Nanobody side chains at the surface of a bacterial ABM domain protein

The starting design is a nanobody modelled against a bacterial ABM domain-containing protein. Its CDR2 loop lies on a helix of the target, while CDR3 reaches toward a neighboring loop and strand.

Target sequence: MSKHLVFYVEFDVKPECVDKFVKGATGVLEAMSHEDTFVSTYFHRHADNPNKFTLYERWDEPSMDDFMKNQLQGKSYRDEYEAYLPDLLASPRKFTVLDPVDEWESK

Starting nanobody: EVQLVESGGGLVQPGRSLTLSCAASGFTFSNYTMGWYRQAPGKQRELVAAIAGSSTHYADSVKGRFTISRDNAKNSIYLQMNSLRPEDTALYYCAAIGLYGIPDDYWGQGTQVTVSS

Folding the sequences together gives this model.
Amino acid sequence: MSKHLVFYVEFDVKPECVDKFVKGATGVLEAMSHEDTFVSTYFHRHADNPNKFTLYERWDEPSMDDFMKNQLQGKSYRDEYEAYLPDLLASPRKFTVLDPVDEWESK
Amino acid sequence: EVQLVESGGGLVQPGRSLTLSCAASGFTFSNYTMGWYRQAPGKQRELVAAIAGSSTHYADSVKGRFTISRDNAKNSIYLQMNSLRPEDTALYYCAAIGLYGIPDDYWGQGTQVTVSS
């Protein structure tokens, strides 16, 4: 059974920084989509709050600790983004690990 | 236990320099984004500088005057502060930034920098 790591990321972005955040995040997300263990990511803005964003990420990684080591901490294409990201946020980025229950996709 | 210990603060005249240091322990230092924040009385804490891998970022107010660096062998980061201004007066905090398993608001006790004639 292929059990994917699934987690949810929340961003609370300073209003004046939204455009830079979206550009930077999109660049990193595009680069990470080519990683061997990447499965999927969905990037959304809150419909009722233009400064809040979410990622729903799915990876073929054994655990969040392995993801942090192999992807977030070790990939140089993240370095510039990770350095400036804290300056764009009104509050710290939050990760929530999810246990898969079930899923459905249309044929 | 995660520990972040800042040092190097003091009272200096405008135009002078200081170097702040932060010694880190209790986590794998070399792979985490590290940064300096500052908080002046009555103000919100703000990012001053951050370093991730070899990439650096600076707040606009300090760009060109401050330099962040890291020494992974010593588990330390530094802030070289040149051309100090009264507006730089604040309590300066070292932080481990935005990583899963290390709280974003985990800070040392801070080191006071006061720029005054």

Numbering runs sequentially along each chain and follows no antibody scheme. In the binder's CDR2, A50, A52 and S55 together cover target D79, E80, E82 and A83, and H57 hydrogen bonds to target D87. Binder framework L47 and CDR3 I97 meet target P86. Further along CDR3, the G98 backbone hydrogen bonds to target R93, L99 touches target L72, and Y100 rests on target M64 and F95.

Every structure and binding effect here is a computed guess, presumably reasonable but never measured. Each candidate is made from, and compared with, the best design so far, called the incumbent.

Q: Binder H57 lies against target A83 and Y84 while hydrogen bonding to D87. What does H57W do?

A: The swap is computed to be strongly unfavorable. No reliable binding pose emerges, so new contacts are unknown. Tryptophan may be too large to reproduce histidine's fit.

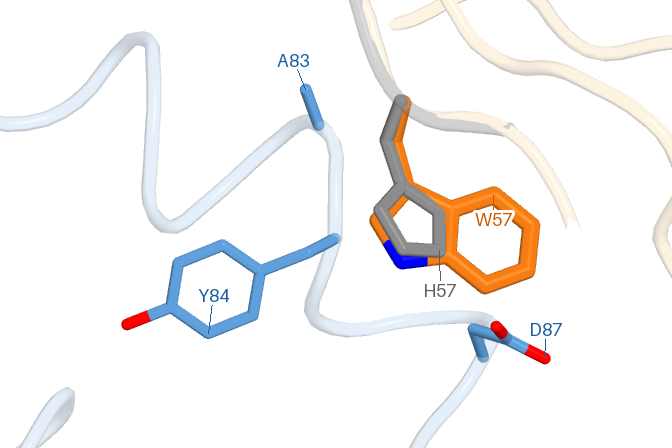
H57W is overlaid on the incumbent's pose near target A83, Y84 and D87, with the old side chain gray, the new one orange and target residues blue. Only one of the repeated predictions is pictured each time, with dashes for its possible hydrogen bonds; the text follows the consensus of the predictions, so the two can differ.

Q: H57R replaces the same histidine, beside acidic target D87, with a positive side chain. How does it fare?

A: The calculation heavily disfavors it and cannot place the binder with confidence. Complementary charge is apparently insufficient without suitable length and shape.

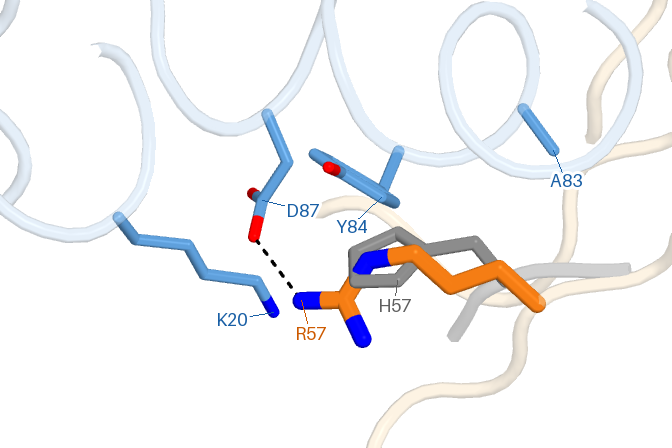
H57R appears with target K20, A83, Y84 and D87.

Q: Binder N31, in CDR1, only grazes target Q73. What follows from N31D?

A: The swap is predicted to be tolerated, without gain, and is not kept. Aspartate sits more fully against target Q73, but being asparagine's size, it probably adds little surface.

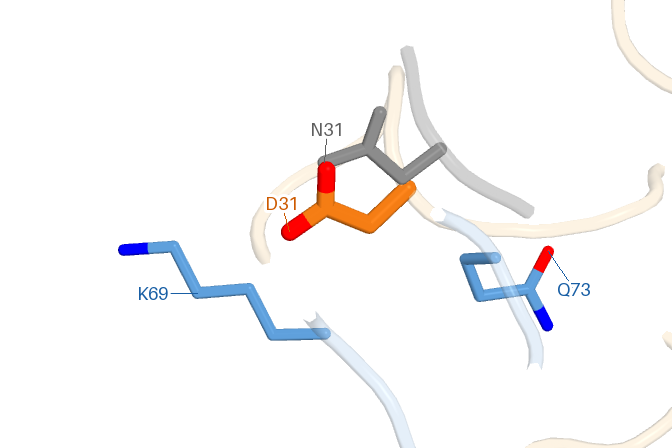
N31D is shown beside target K69 and Q73.

Q: H57N changes the binder's partner for target D87, and D104F changes a CDR3 residue with no consistent target contact. What is their joint effect?

A: The modelled interaction gets much weaker, with no dependable pose. Asparagine may lack the ring's reach and packing surface, though the two swaps cannot be judged separately.

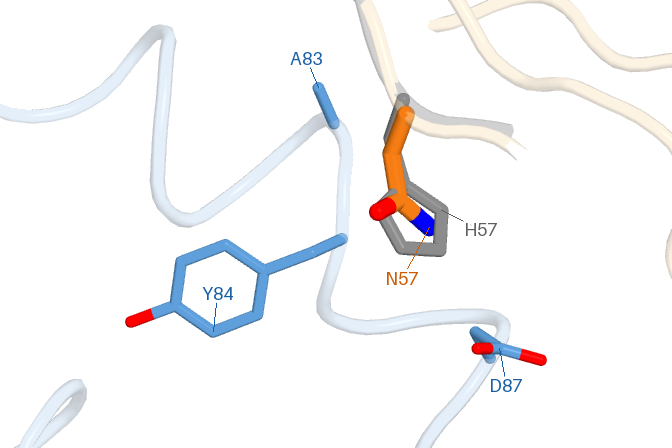
H57N is drawn with target A83, Y84 and D87.

Q: Binder T33, in CDR1, brushes target E82. What happens with T33K?

A: It is predicted to be severely damaging, and the binder's placement becomes uncertain. Lysine could pair with glutamate in principle, but its long chain may not fit here.

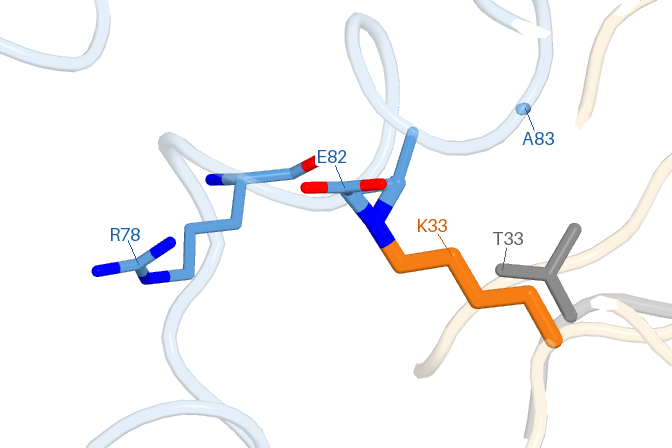
T33K appears among target R78, E82 and A83.

Q: Binder Y32, in CDR1, makes no lasting contact with the target. Does removing its hydroxyl through Y32F matter?

A: The calculation is essentially indifferent, so the starting design remains the incumbent. Phenylalanine leans on target Q73, a contact that seems to be worth little.

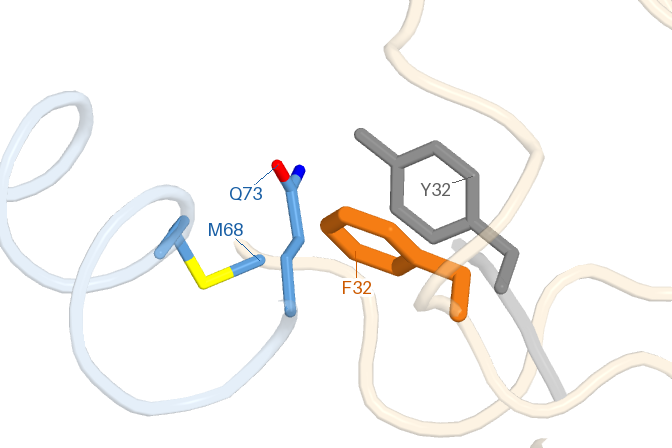
Y32F is shown with target M68 and Q73.

Q: Y32S trades that same unengaged tyrosine for a small polar residue. What is the result?

A: This swap is computed to be favorable, and the candidate becomes the incumbent. Serine only skims target Q73, so direct contacts do not explain the gain. Losing the ring may let CDR1 settle differently.

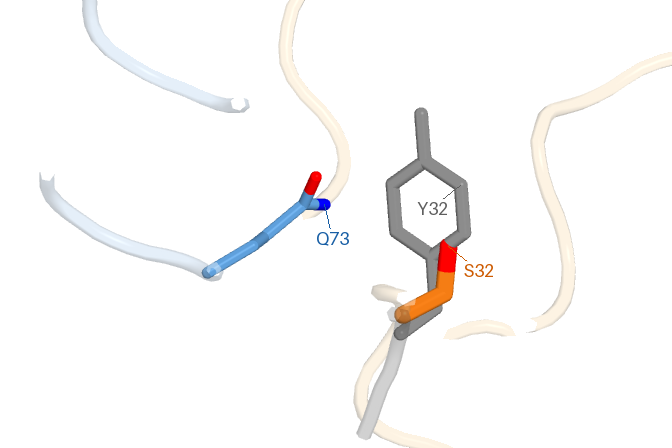
Y32S is drawn beside target Q73.

Q: Binder N31 now rests on target Q73, and binder A52 on target D79, E82 and A83. What do N31Y and A52Y do together?

A: The modelled interaction gets stronger, and both swaps join Y32S in the incumbent. Y31 spreads over target M68, K69 and Q73. Y52 keeps alanine's contacts, adds target R78 and hydrogen bonds to the backbone of target L72.

Nearby, binder S30 gains a hydrogen bond to target Q73, and binder T33 bonds to the target E82 backbone and meets P86, although binder A50 leaves target A83. The rings plausibly fill space that smaller residues leave open, but neither can be credited alone.

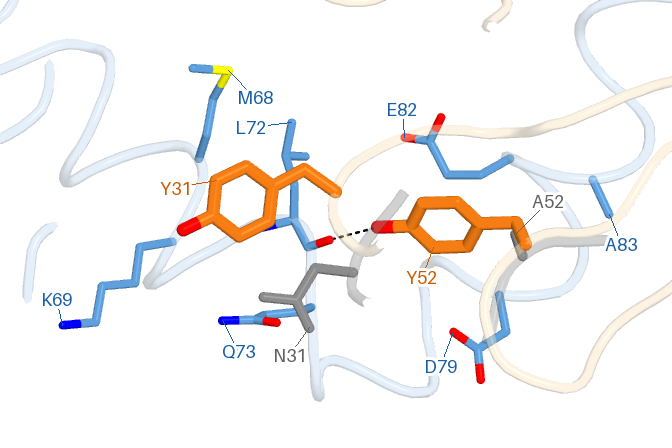
A52Y and N31Y appear with target M68, K69, L72, Q73, D79, E82 and A83.

Q: Binder Y52 links the target helix to the backbone of target L72, while binder Y100 now covers target M64, M68, F95 and V97. What comes of Y52F with Y100G?

A: The pair is strongly disfavored by the calculation. F52 still touches target L72 and the helix but cannot make the hydrogen bond, and G100 scarcely reaches target M68. The binder shifts, separating its L47 from target P86 and breaking the bond from its G98 to target R93. Either the missing hydroxyl or the uncovered hydrophobic patch could be responsible.

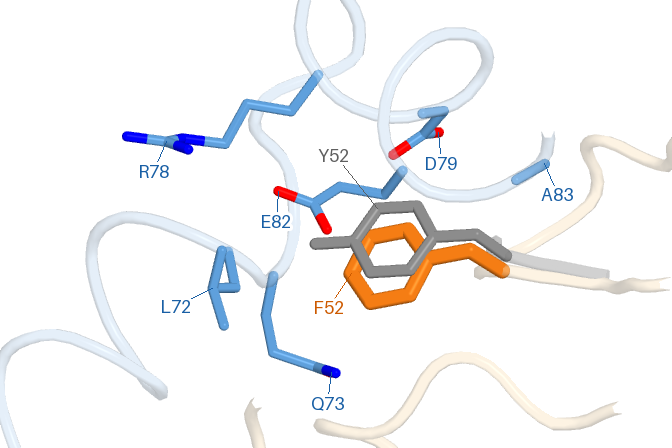
Y52F is shown amid target L72, Q73, R78, D79, E82 and A83.

Q: Binder Y31 covers target M68, K69 and Q73, and binder S55 sits against target D79 and E80. How does Y31N with S55A compare?

A: It is predicted to be very damaging. A55 keeps serine's contacts, but N31 hardly reaches tyrosine's partners. Binder T33, Y52 and G98 also lose their respective links to target P86, R78 and R93. The contacts point toward the missing ring, though S55A may contribute.

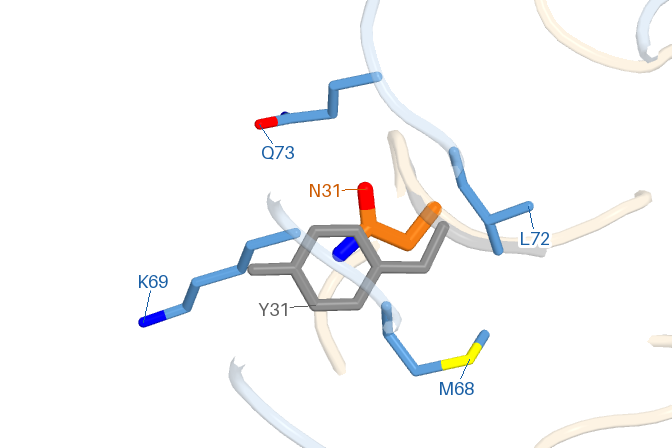
Y31N is drawn with target M68, K69, L72 and Q73.

Q: Y31N and Y100G replace two binder tyrosines that share target M68, one also touching target K69 and Q73, the other M64, F95 and V97. What happens?

A: The modelled interaction becomes far weaker. N31 retains only target Q73, and G100 has no stable contact. Binder L99 picks up target F95, but binder S30 and G98 lose their hydrogen bonds, and binder Y52 leaves target R78. Leucine apparently cannot make up for the lost aromatic surface.

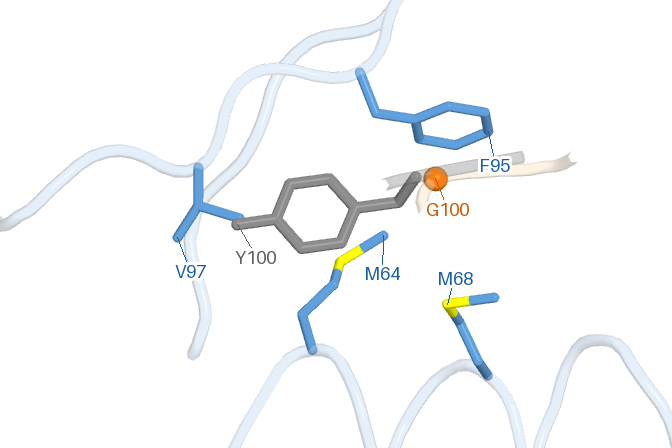
Y100G appears with target M64, M68, F95 and V97.

Q: Y31D puts an acid where tyrosine meets target M68, K69 and Q73, and S55A removes a hydroxyl beside target D79 and E80. How does this candidate do?

A: It is computed to be highly unfavorable. D31 touches only target Q73, forming no salt bridge with K69, while A55 holds serine's contacts. Binder T33 and Y52 part from target P86 and R78, respectively. Charge seems a poor substitute for the ring, although S55A again clouds the attribution.

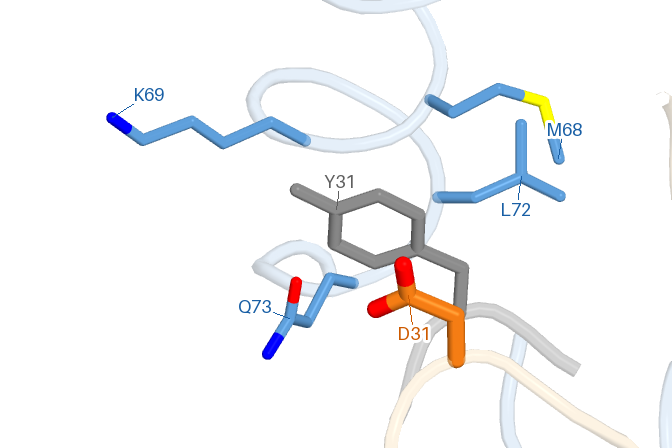
Y31D is shown near target M68, K69, L72 and Q73.

Q: Binder T56, in CDR2, makes glancing contact with target A83. What does T56D do?

A: The calculation disfavors it by a wide margin. The contact stays just as faint and does not explain the loss. Repulsion from the acidic target helix is one possibility.

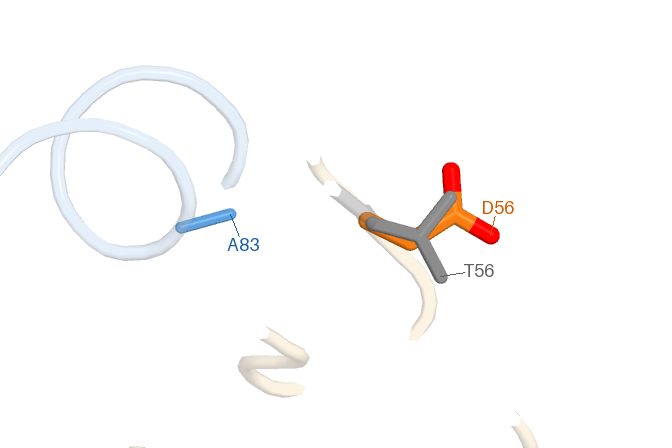
T56D is drawn next to target A83.

Q: Binder S55 adjoins target D79 and E80, and binder I97 presses on target P86. What is the effect of S55D with I97Y?

A: The combination is predicted to be severely damaging and yields no trustworthy pose. Like charges around D55 or crowding around Y97 could each account for that.

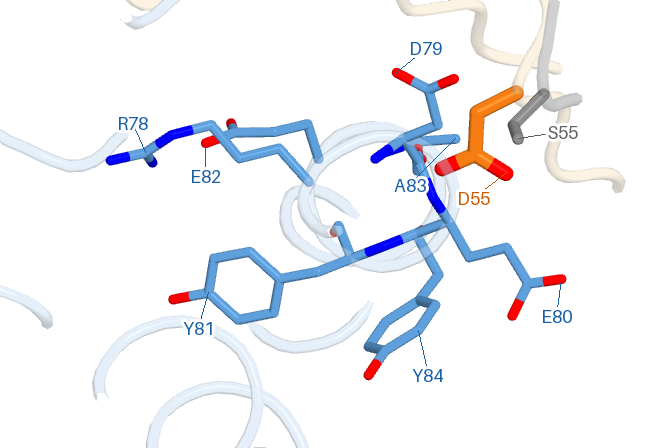
S55D is overlaid on the incumbent's pose with target R78, D79, E80, Y81, E82, A83 and Y84.

Q: Y31I removes the ring lying on target M68, K69 and Q73, while S55Y adds one where serine meets target D79 and E80. What results?

A: The modelled interaction weakens greatly, and no convincing arrangement is found. Isoleucine may cover too little, or tyrosine may crowd the helix.

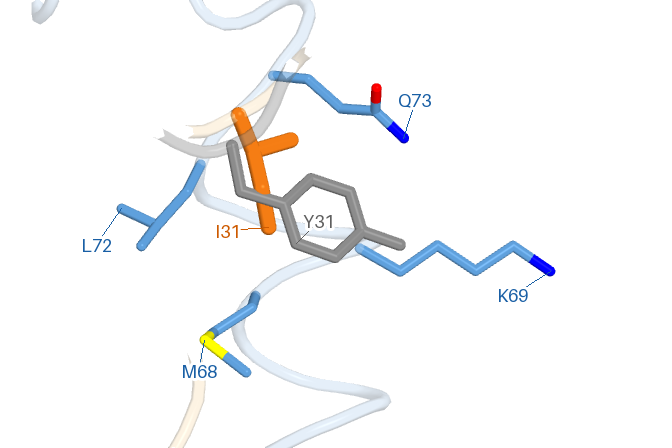
Y31I is superimposed on the incumbent's pose beside target M68, K69, L72 and Q73.

Q: S55R alone puts a positive charge where serine touches target D79 and E80. How does it fare?

A: It is computed to be strongly unfavorable. Arginine keeps those contacts, reaches target A83 and forms a salt bridge with E80. However, binder S30 loses its bond to target Q73, and binder T33 leaves target P86. Accommodating the long side chain probably costs more than the salt bridge returns.

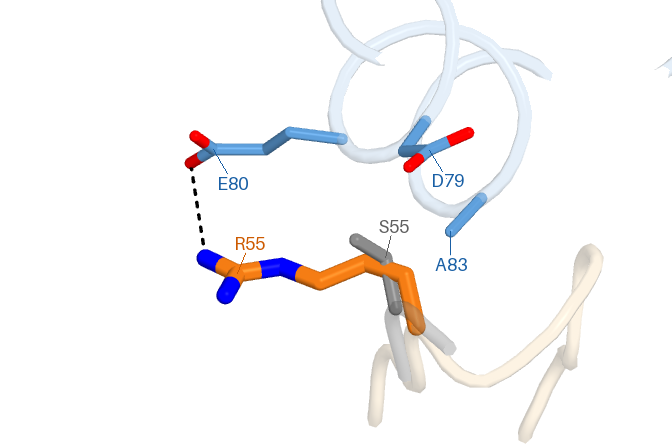
S55R appears with target D79, E80 and A83.

Q: Binder Y52 lies across target R78, D79, E82 and A83 and bonds to the L72 backbone. What does Y52R change?

A: The modelled interaction gets weaker, though less drastically than with S55R. Arginine bonds to the backbones of target L72 and K75 and forms a salt bridge with D79, but gives up R78 and A83. Binder A50 regains target A83, while binder S30 and T33 lose their hydrogen bonds and binder Y31 leaves target M68. A flat, rigid ring may better support the neighboring contacts.

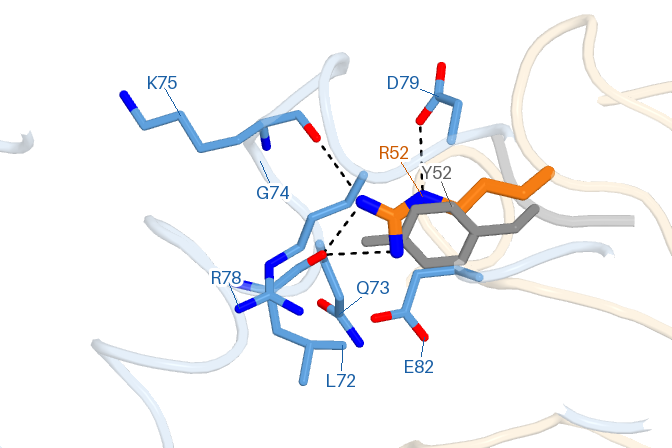
Y52R is shown among target L72, Q73, G74, K75, R78, D79 and E82.

Q: Binder H57 still touches target A83 and Y84 and bonds to D87. What happens with the nonpolar swap H57I?

A: The calculation sharply disfavors it. Isoleucine retains target A83 and Y84 but loses D87 entirely. Binder T33 gains target A83, and binder L47 slips off target P86. This suggests that histidine's polar link matters beyond its packing.

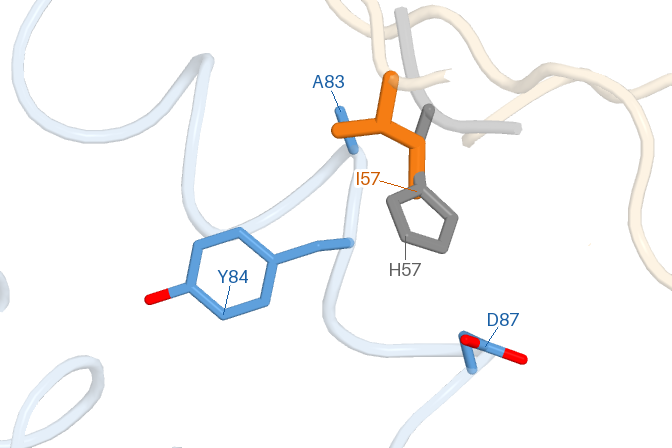
H57I is drawn with target A83, Y84 and D87.

Q: S55G removes the side chain facing target D79 and E80, and H57L replaces the one on target A83, Y84 and D87. What is the outcome?

A: The pair is predicted to be highly damaging, and its pose is unresolved. Leucine's side chain cannot hydrogen bond to target D87, and glycine may loosen CDR2, but their shares are unknown.

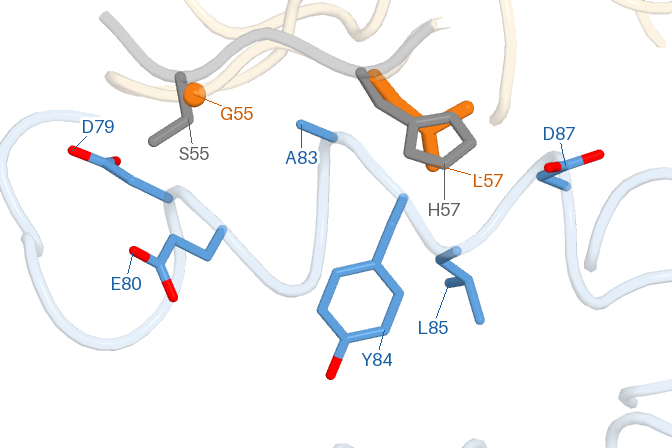
H57L and S55G are overlaid on the incumbent's pose with target D79, E80, A83, Y84, L85 and D87.

The best design overall carries N31Y, Y32S and A52Y. The calculation favors it greatly over the start, with moderate confidence in its predicted interface.

Final nanobody: EVQLVESGGGLVQPGRSLTLSCAASGFTFSYSTMGWYRQAPGKQRELVAAIYGSSTHYADSVKGRFTISRDNAKNSIYLQMNSLRPEDTALYYCAAIGLYGIPDDYWGQGTQVTVSS

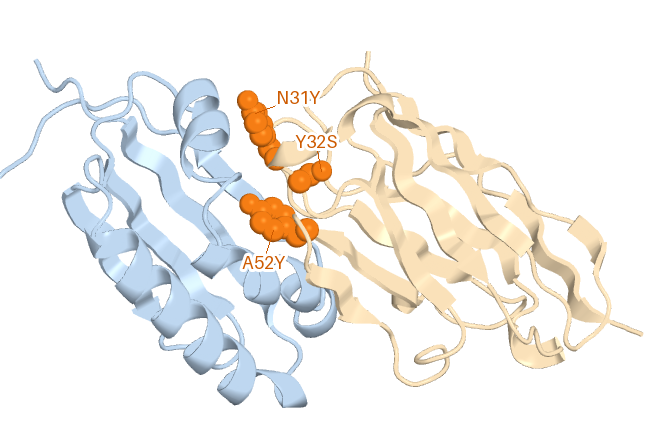
The whole final complex shows the target in pale blue and the binder in pale orange, with the side chains from N31Y, Y32S and A52Y as orange spheres.

Against this target, the predictions favor broad aromatic packing combined with well-placed hydrogen bonds. They prefer tyrosine at binder position 31 over target M68, K69 and Q73, at 52 between the target helix and the L72 backbone, and at 100 on hydrophobic target M64, M68, F95 and V97. The evidence for the tyrosines at 31 and 100 comes only from paired swaps. They also prefer histidine at binder 57 facing target D87, small serines at 32 and 55, and threonines at 33 and 56. Binder S30, L47, I97, G98 and L99 supply further contacts whose individual worth is untested.

The predictions argue against replacing binder H57, stripping the contacting tyrosines, enlarging position 55 or adding acid to CDR2. Although the target helix is acidic, they also disfavor lysine at binder 33 and arginine at 52, 55 or 57, so fit appears to count for more than opposite charge.